# Nanobody substitutions against a Bacteroidota acylphosphatase

The target, an acylphosphatase from Bacteroidota: MTALQITISGRVQGVGFRYYIFRAAQELRIKGIIKNLPDGKVYIEAEGDPQNIEIFLEKCREGPPLAYVTHIHITECLPSGYNDFRVAYGY

The starting nanobody, numbered sequentially like the target: EVQLVESGGGLVQPGGSLRLSCAASGFNVRLWAIAWFRQAPGKEREGVSGIRTIDDSIYYADSVKGRFTISSDNAKNTVYLQMNSLRPEDTAVYYCARLVTNDLSTLTPEQVRYWGKGTLVTVSS

Co-folded model of the target and the binder:
């Protein structure tokens, strides 16, 4: 089990990013949460199998077609024990 | 299992060059922040250089800028440190490290999740 806090910078809001990542999380059995931040970044907490977490990071780097990722900040952390992957609204 | 294996250390004269290699296994170096630290005798480990290939970020400590170059070969899962214009004060054990965070603005030992075993570099006439 690997758990990450991920912050993604660039043109990543208003481009379908959260839905794109939600689908990737479902396919990769990643649990956690994704939300837009007030400063235009996207924040993710993700936990899952180490190999699937690496594939998930590749998805974060790619983004959907209209997105443009300029920076990805990650921090390894202890798992929070999420049961699903959720999209948080508001912001 | 995550492993980091350094090689390429040795004895070199001032003004000489060495290339250090850090062969990684158990993770993809492309996706994580990898850094070189060094520890001179009687001193604390200090950050030298770091690389984050996923967004093309590189950091150098002021003491090595212009002399050292960090790079990666993602196909070989290996990170390199090219050290040129070596000085006696560069003498240290050099450690490869994977960081718990990919913040490269400052490199401190507290950021390290996994350490390599180190490779000795001696710069002496």
């Amino acid at each position: 089990m690997t758990a990450l806090q991920i912050t993604i910078s660039g043109r990543v809001q208003g481009v379908g990013f959260r839905y794109y990542i939600f689908r990737a999380a479902q396919e990769l059995r990643i649990k956690g949460i994704i939300k837009n931040l007030p400063d235009g970044k996207v924040y993710i907490e993700a936990e899952g199998d180490p190999q699937n977490i690496e594939i998930f990071l590749e998805k974060c780097r790619e983004g959907p077609p209209l997105a443009y990722v300029t920076h990805i900040h990650i921090t390894e952390c202890l798992p929070s024990g999420y049961n699903d992957f959720r999209v948080a609204y508001g912001y | 299992e995550v492993q980091l294996v350094e090689s390429g250390g040795g004895l070199v004269q001032p003004g000489g060059s060495l290339r250090l290699s850090c062969a990684a296994s158990g993770f993809n170096v492309r996706l994580w922040a990898i850094a070189w630290f060094r520890q001179a005798p009687g001193k604390e480990r200090e950050g030298v250089s770091g690389i984050r290939t996923i967004d093309d970020s590189i950091y150098y400590a002021d003491s090595v800028k212009g002399r050292f170059t960090i790079s990666s070969d993602n196909a070989k899962n290996t990170v390199y440190l090219q050290m040129n214009s070596l000085r006696p004060e560069d003498t240290a054990v050099y450690y490869c490290a994977r960081l718990v965070t990919n913040d490269l603005s400052t490199l401190t030992p507290e950021q390290v999740r996994y350490w390599g075993k180190g490779t000795l570099v001696t710069v002496s006439s």

All structures and binding outcomes here come from computation, not measurement.

## CDR3, CDR1 and the target surface they face

Q: Does Leu99Ile in the binder's CDR3 hurt predicted binding?

A: Yes, severely. Leu99 only grazes the target's Glu76, yet the variant cannot be placed reliably on the target. So faint a contact does not explain this; isoleucine's branch near the backbone may disturb the loop's shape.

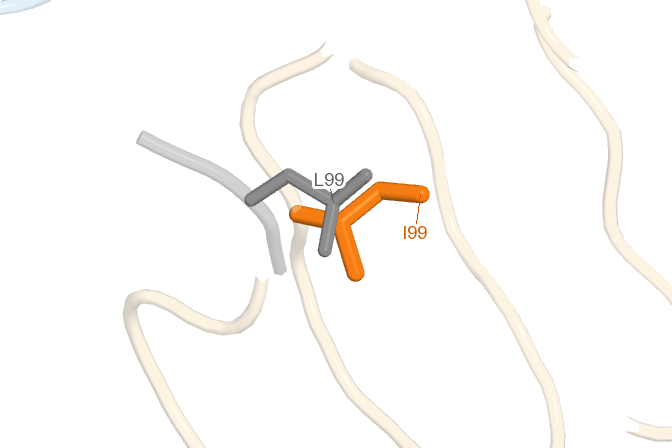
Leu99Ile, with no target residue near enough to draw; close-ups show old side chains in gray, new ones in orange and target residues in blue. Dashes in these pictures mark polar contacts in a single prediction; the description keeps to bonds found in a majority of the models.

Q: Would Asn102Phe likely compromise the binder's hold on the target?

A: Yes, it is predicted to weaken it greatly. CDR3's Asn102 hydrogen-bonds to the backbone of the target's strand at Ile72 and Ile74, rests against His73 and Ile74, and pairs its own backbone with Ile74. A phenyl ring cannot supply the side-chain bonds, which may be why no dependable complex emerges.

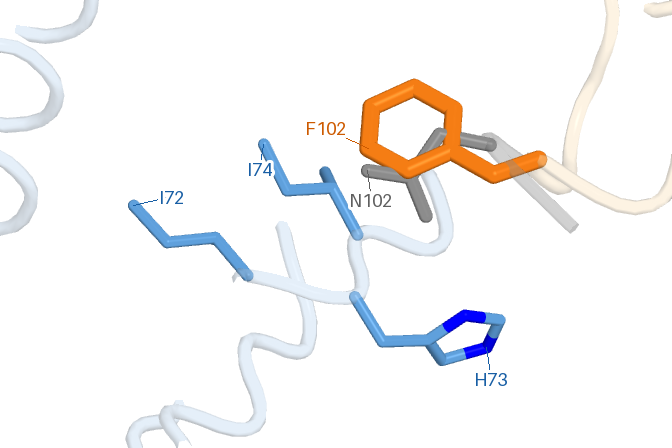
Asn102Phe beside the target's Ile72, His73 and Ile74.

Q: Does Asn28Tyr in CDR1 favour predicted binding or disfavour it?

A: It disfavours it. Tyrosine keeps Asn28's backbone hydrogen bond to Glu54, on a target helix, and also leans against that residue. Elsewhere, the binder's Arg113 settles against the target's Glu76, while its Thr101 loses a hydrogen bond to the target's His73. The added packing apparently does not offset the disturbance.

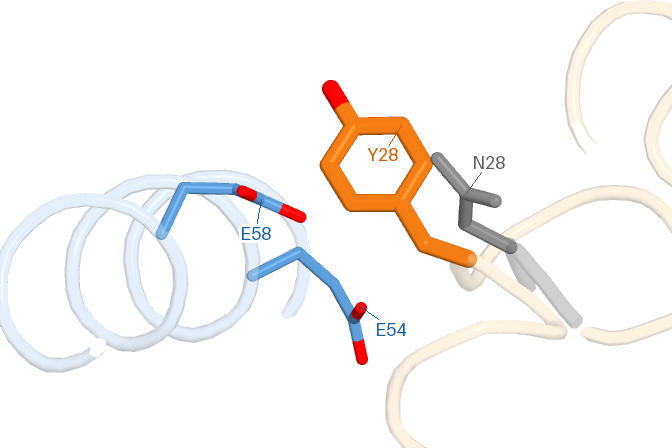
Asn28Tyr near the target's Glu54 and Glu58.

Q: Is the Phe27Tyr+Asn102Gln variant expected to bind more tightly than the parent sequence?

A: No, predicted binding is far weaker, with no clear binding arrangement. CDR1's Phe27 only brushes the target's Glu54. Glutamine keeps Asn102's amide but carries it one carbon farther out, perhaps overshooting the target's backbone. Either substitution could be responsible.

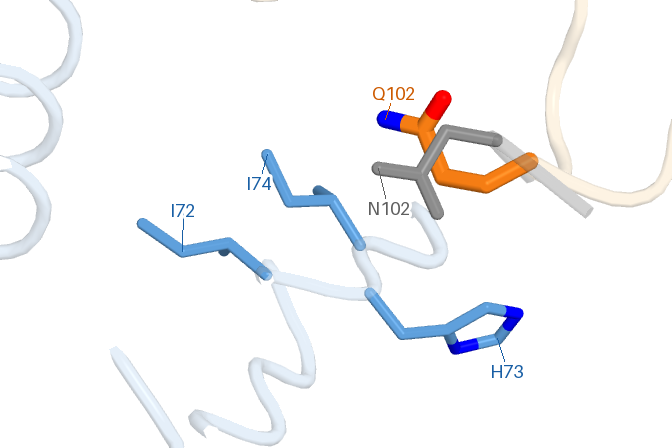
Asn102Gln with the target's Ile72, His73 and Ile74.

Q: True or false: relative to the parent sequence, Val100Ile+Arg113Phe would favour predicted binding.

A: False; it would strongly disfavour it, leaving the complex uncertain. Both CDR3 residues hold the target's Glu76, Val100 through backbone pairing and Arg113 through a salt bridge. Phenylalanine cannot complement that negative charge, a plausible cause, though the substitutions are not tested separately.

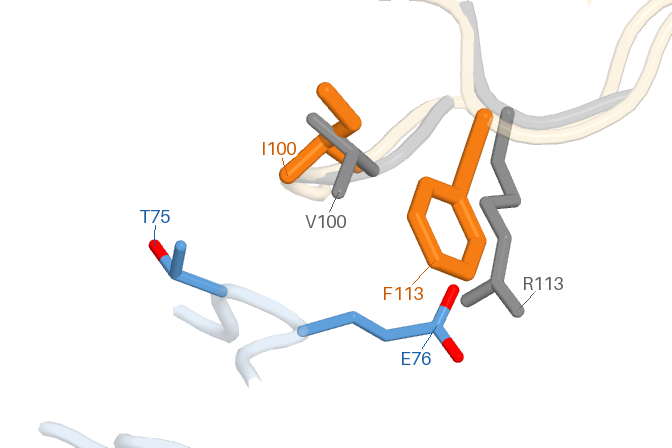
Val100Ile+Arg113Phe near the target's Thr75 and Glu76.

Q: Does Asp103Gln in CDR3 hurt predicted binding?

A: Yes, it does. Asp103 hardly reaches the target's His73, whereas the longer, neutral glutamine lies against it. However, the binder's Leu31 loses contact with the target's Glu54, and its Ile54 loses both a backbone hydrogen bond to the target's Arg61 and contact with Ile72. The local gain seems to unsettle the other loops.

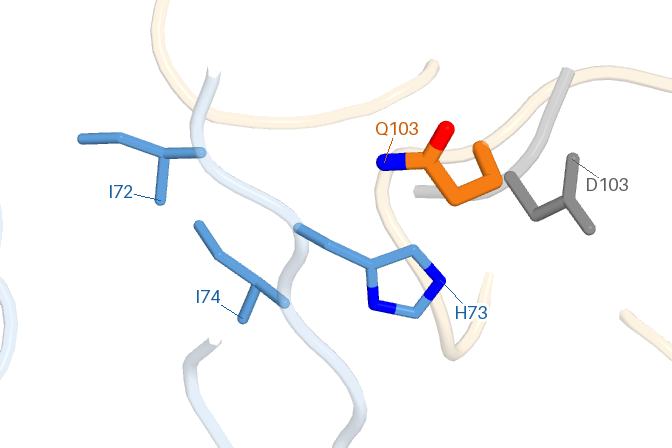
Asp103Gln alongside the target's Ile72, His73 and Ile74.

## The loops along the target's strand from His71 to Glu76

Q: Would Ile54Leu+Val100Leu likely compromise the binder's hold?

A: Unlikely; the hold is predicted to tighten, and the pair enters the parent sequence. In CDR2, Leu54 still lies against the target's Arg61 but gives up Ile54's backbone hydrogen bond there and its contact with Ile72. Leu100 preserves the backbone pairing with the target's Glu76. The binder's Arg113 gains packing against Glu76, while its Thr101 loses a hydrogen bond to the target's Thr75. These contacts do not explain the improvement, and neither leucine can be credited alone.

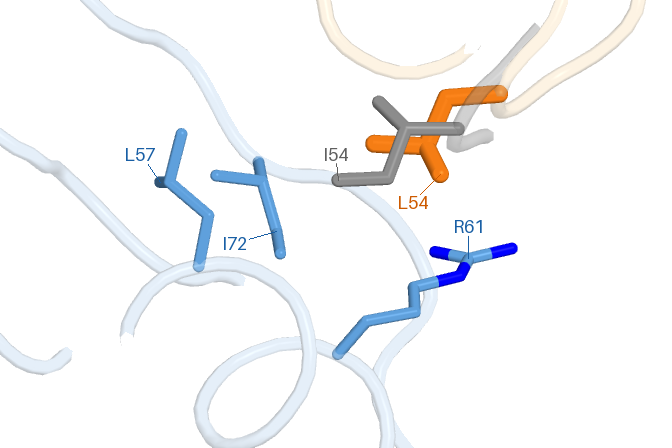
Ile54Leu with the target's Leu57, Arg61 and Ile72.

Q: Does Trp32Ile in CDR1 favour predicted binding or disfavour it?

A: It disfavours it heavily, and no convincing complex forms. Trp32 covers the target's Leu4, Ile74 and Glu76 and hydrogen-bonds to Glu54, linking strands and helix. Isoleucine is hydrophobic too, but probably too small to span this patch, and its side chain cannot donate a hydrogen bond.

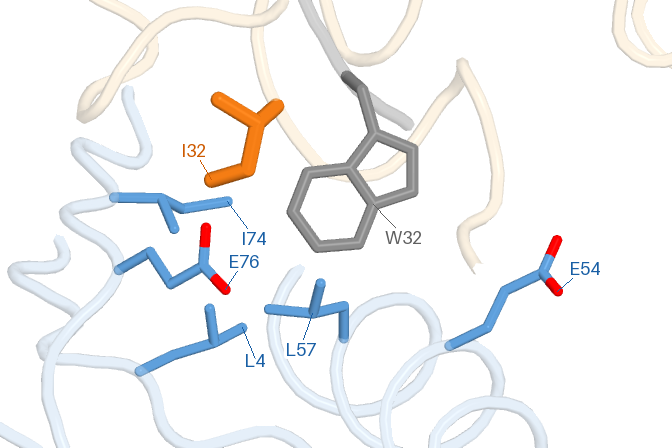
Trp32Ile amid the target's Leu4, Glu54, Leu57, Ile74 and Glu76.

Q: Is the Thr101Lys variant expected to bind more tightly than the parent sequence?

A: No, predicted binding is much weaker, and the binder's placement is unresolved. CDR3's Thr101 hydrogen-bonds to the backbone of the target's Ile74 and nestles against Thr75. A long, charged lysine probably cannot reproduce the close fit of a short hydroxyl-bearing side chain.

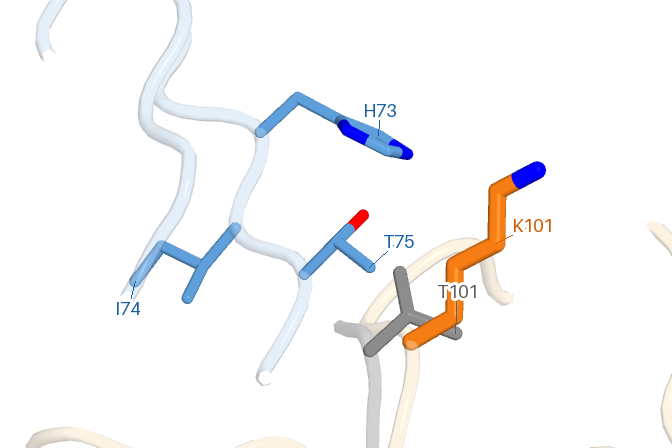
Thr101Lys next to the target's His73, Ile74 and Thr75.

Q: True or false: relative to the parent sequence, Asn102Thr would favour predicted binding.

A: False; it would disfavour it sharply, with no trustworthy complex. Threonine is small and polar, but its hydroxyl presumably cannot replace an amide that can donate and accept bonds along the target's backbone at Ile72 and Ile74.

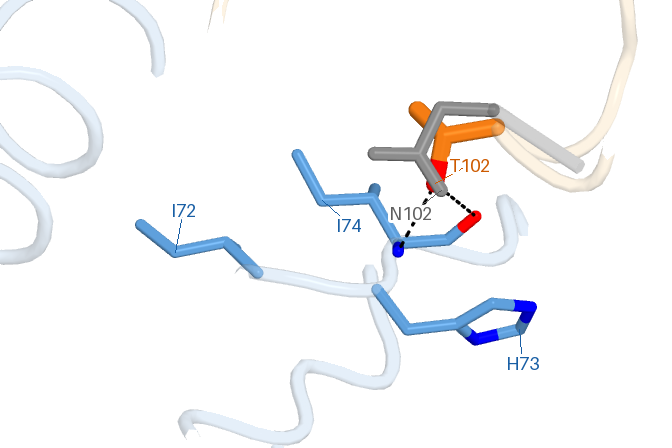
Asn102Thr facing the target's Ile72, His73 and Ile74.

Q: Does Asp55Asn in CDR2 hurt predicted binding?

A: No, it helps, and it joins the parent sequence. Asn55 keeps aspartate's hydrogen bond to the target's His71, sits more snugly against that residue, and adds a bond to the backbone of Ile72. The binder's Thr101 also regains its bond to the target's Thr75. Unlike a carboxylate, an amide can donate to a backbone carbonyl, which likely suits this exposed strand.

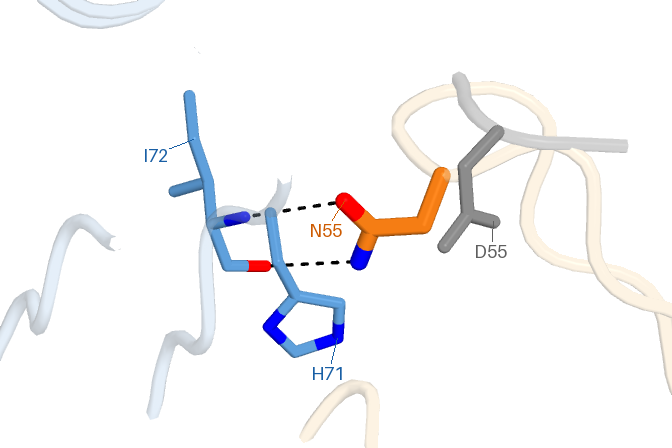
Asp55Asn beside the target's His71 and Ile72.

## Around the target's helix and neighbouring strands

Q: Would Phe27Leu+Asn102Tyr likely compromise the binder's hold?

A: Yes, the predicted hold is far poorer, with no settled arrangement. Phe27 has only marginal contact with the target's Glu54, while tyrosine removes the amide with which Asn102 grips the strand at Ile72 and Ile74. Earlier steps point to position 102, but Phe27Leu may contribute.

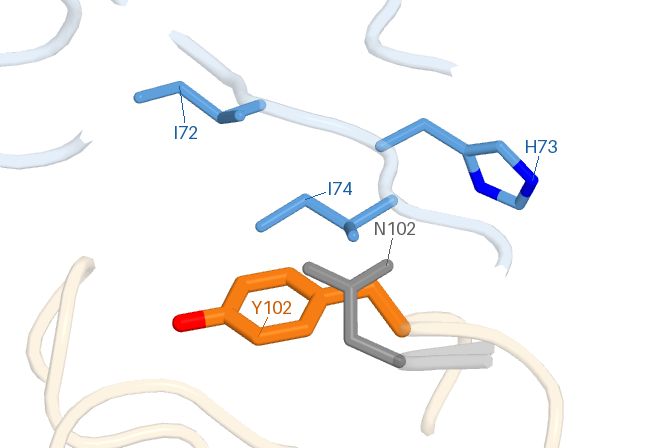
Asn102Tyr with the target's Ile72, His73 and Ile74.

Q: Does Asn102Lys favour predicted binding or disfavour it?

A: It strongly disfavours it, again without a reliable complex. Lysine's side chain can donate hydrogen bonds but cannot accept them, and it reaches much farther than asparagine's. The target's backbone at Ile72 and Ile74 seems to require a particular length and geometry, beyond mere polarity.

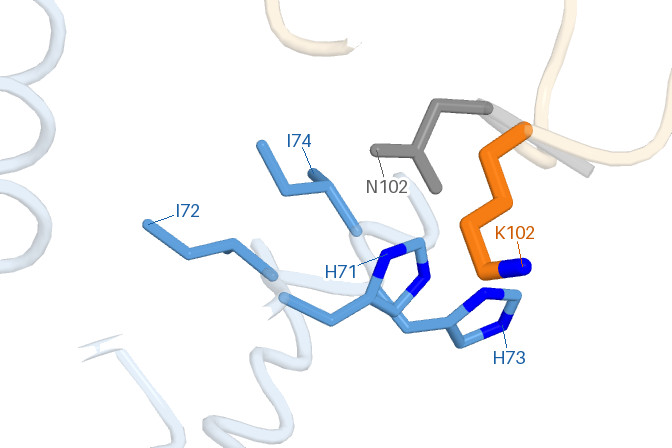
Asn102Lys near the target's His71, Ile72, His73 and Ile74.

Q: Is the Trp32Tyr variant expected to bind more tightly than the parent sequence?

A: No, predicted binding is far weaker and its geometry uncertain. Tyrosine is aromatic and can donate a hydrogen bond, but its ring is smaller and its donor sits differently. It probably cannot both cover the target's Leu4, Ile74 and Glu76 and reach Glu54 as tryptophan does.

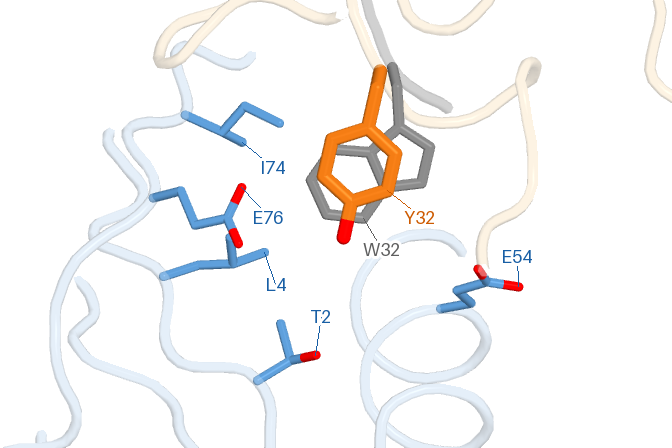
Trp32Tyr among the target's Thr2, Leu4, Glu54, Ile74 and Glu76.

Q: True or false: relative to the parent sequence, Arg30Gln in CDR1 would favour predicted binding.

A: False; it would disfavour it greatly. Arg30's salt bridge to the target's Glu58 becomes a hydrogen bond from neutral glutamine. The binder's Trp32 gains contact with the target's Leu57, but Asn28 loses side-chain bonding and packing with the target's Glu54, and Thr101 lets go of the target's Thr75. The positive charge seems to anchor CDR1 on this acidic helix.

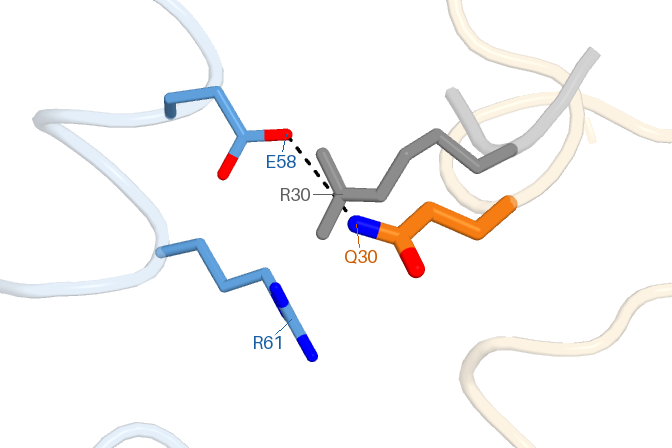
Arg30Gln by the target's Glu58 and Arg61.

Q: Does Arg52Ala in CDR2 hurt predicted binding?

A: No, it helps greatly and is kept. Arg52 merely skims the target's His71, alanine makes no lasting target contact, and the binder's Thr101 loses its bond to the target's Thr75. The contacts do not account for the gain. Removing a bulky, charged side chain with little to do may ease crowding or spare the cost of shedding its water.

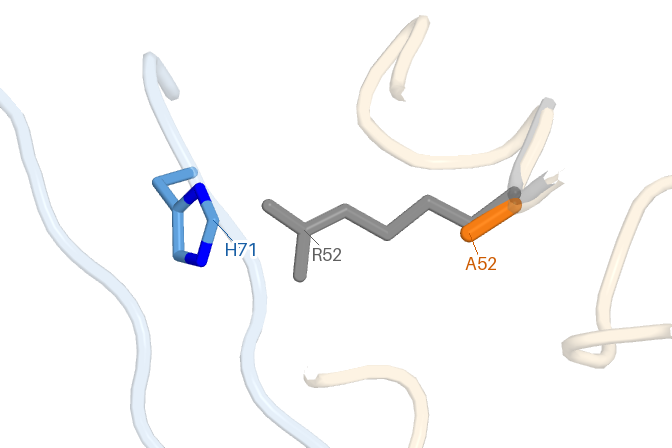
Arg52Ala near the target's His71.

## The whole interface

The best design overall carries Arg52Ala+Ile54Leu+Asp55Asn+Val100Leu. It is predicted to bind far better than the starting nanobody, with a confidently modelled interface.

Its sequence: EVQLVESGGGLVQPGGSLRLSCAASGFNVRLWAIAWFRQAPGKEREGVSGIATLNDSIYYADSVKGRFTISSDNAKNTVYLQMNSLRPEDTAVYYCARLLTNDLSTLTPEQVRYWGKGTLVTVSS

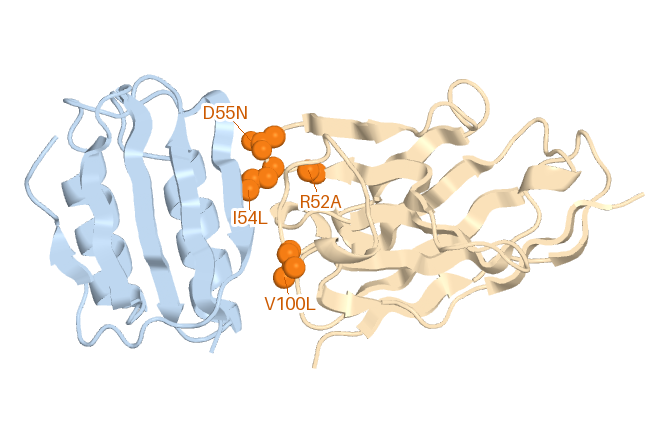
The final complex, with the target in pale blue, the binder in pale orange and side chains that differ from the start as orange spheres.

The predictions favour a binder that hydrogen-bonds along the target's strand from His71 to Glu76. Short polar side chains suit this job: the binder's Asn55 engages His71 and Ile72, Thr101 engages Ile74, and Asn102 engages Ile72 and Ile74. The binder's Leu100 pairs its backbone with the target's Glu76, whose charge is met by Arg98 and Arg113.

Toward the helix, the predictions favour tryptophan at binder position 32 to bridge the target's strands and Glu54, and arginine at 30 to pair with Glu58. The binder's Asn28 and Leu31 also meet Glu54. Its Leu54, introduced only together with Leu100, ends up against the target's Leu57, Arg61 and Ile72. At binder position 52, small alanine is preferred to arginine.

The predictions argue against replacing the binder's Asn102, Thr101 or Trp32, neutralising Arg30, or putting isoleucine at 99. They also discourage tyrosine at 28 and glutamine at 103, where extra local packing comes with lost contacts elsewhere.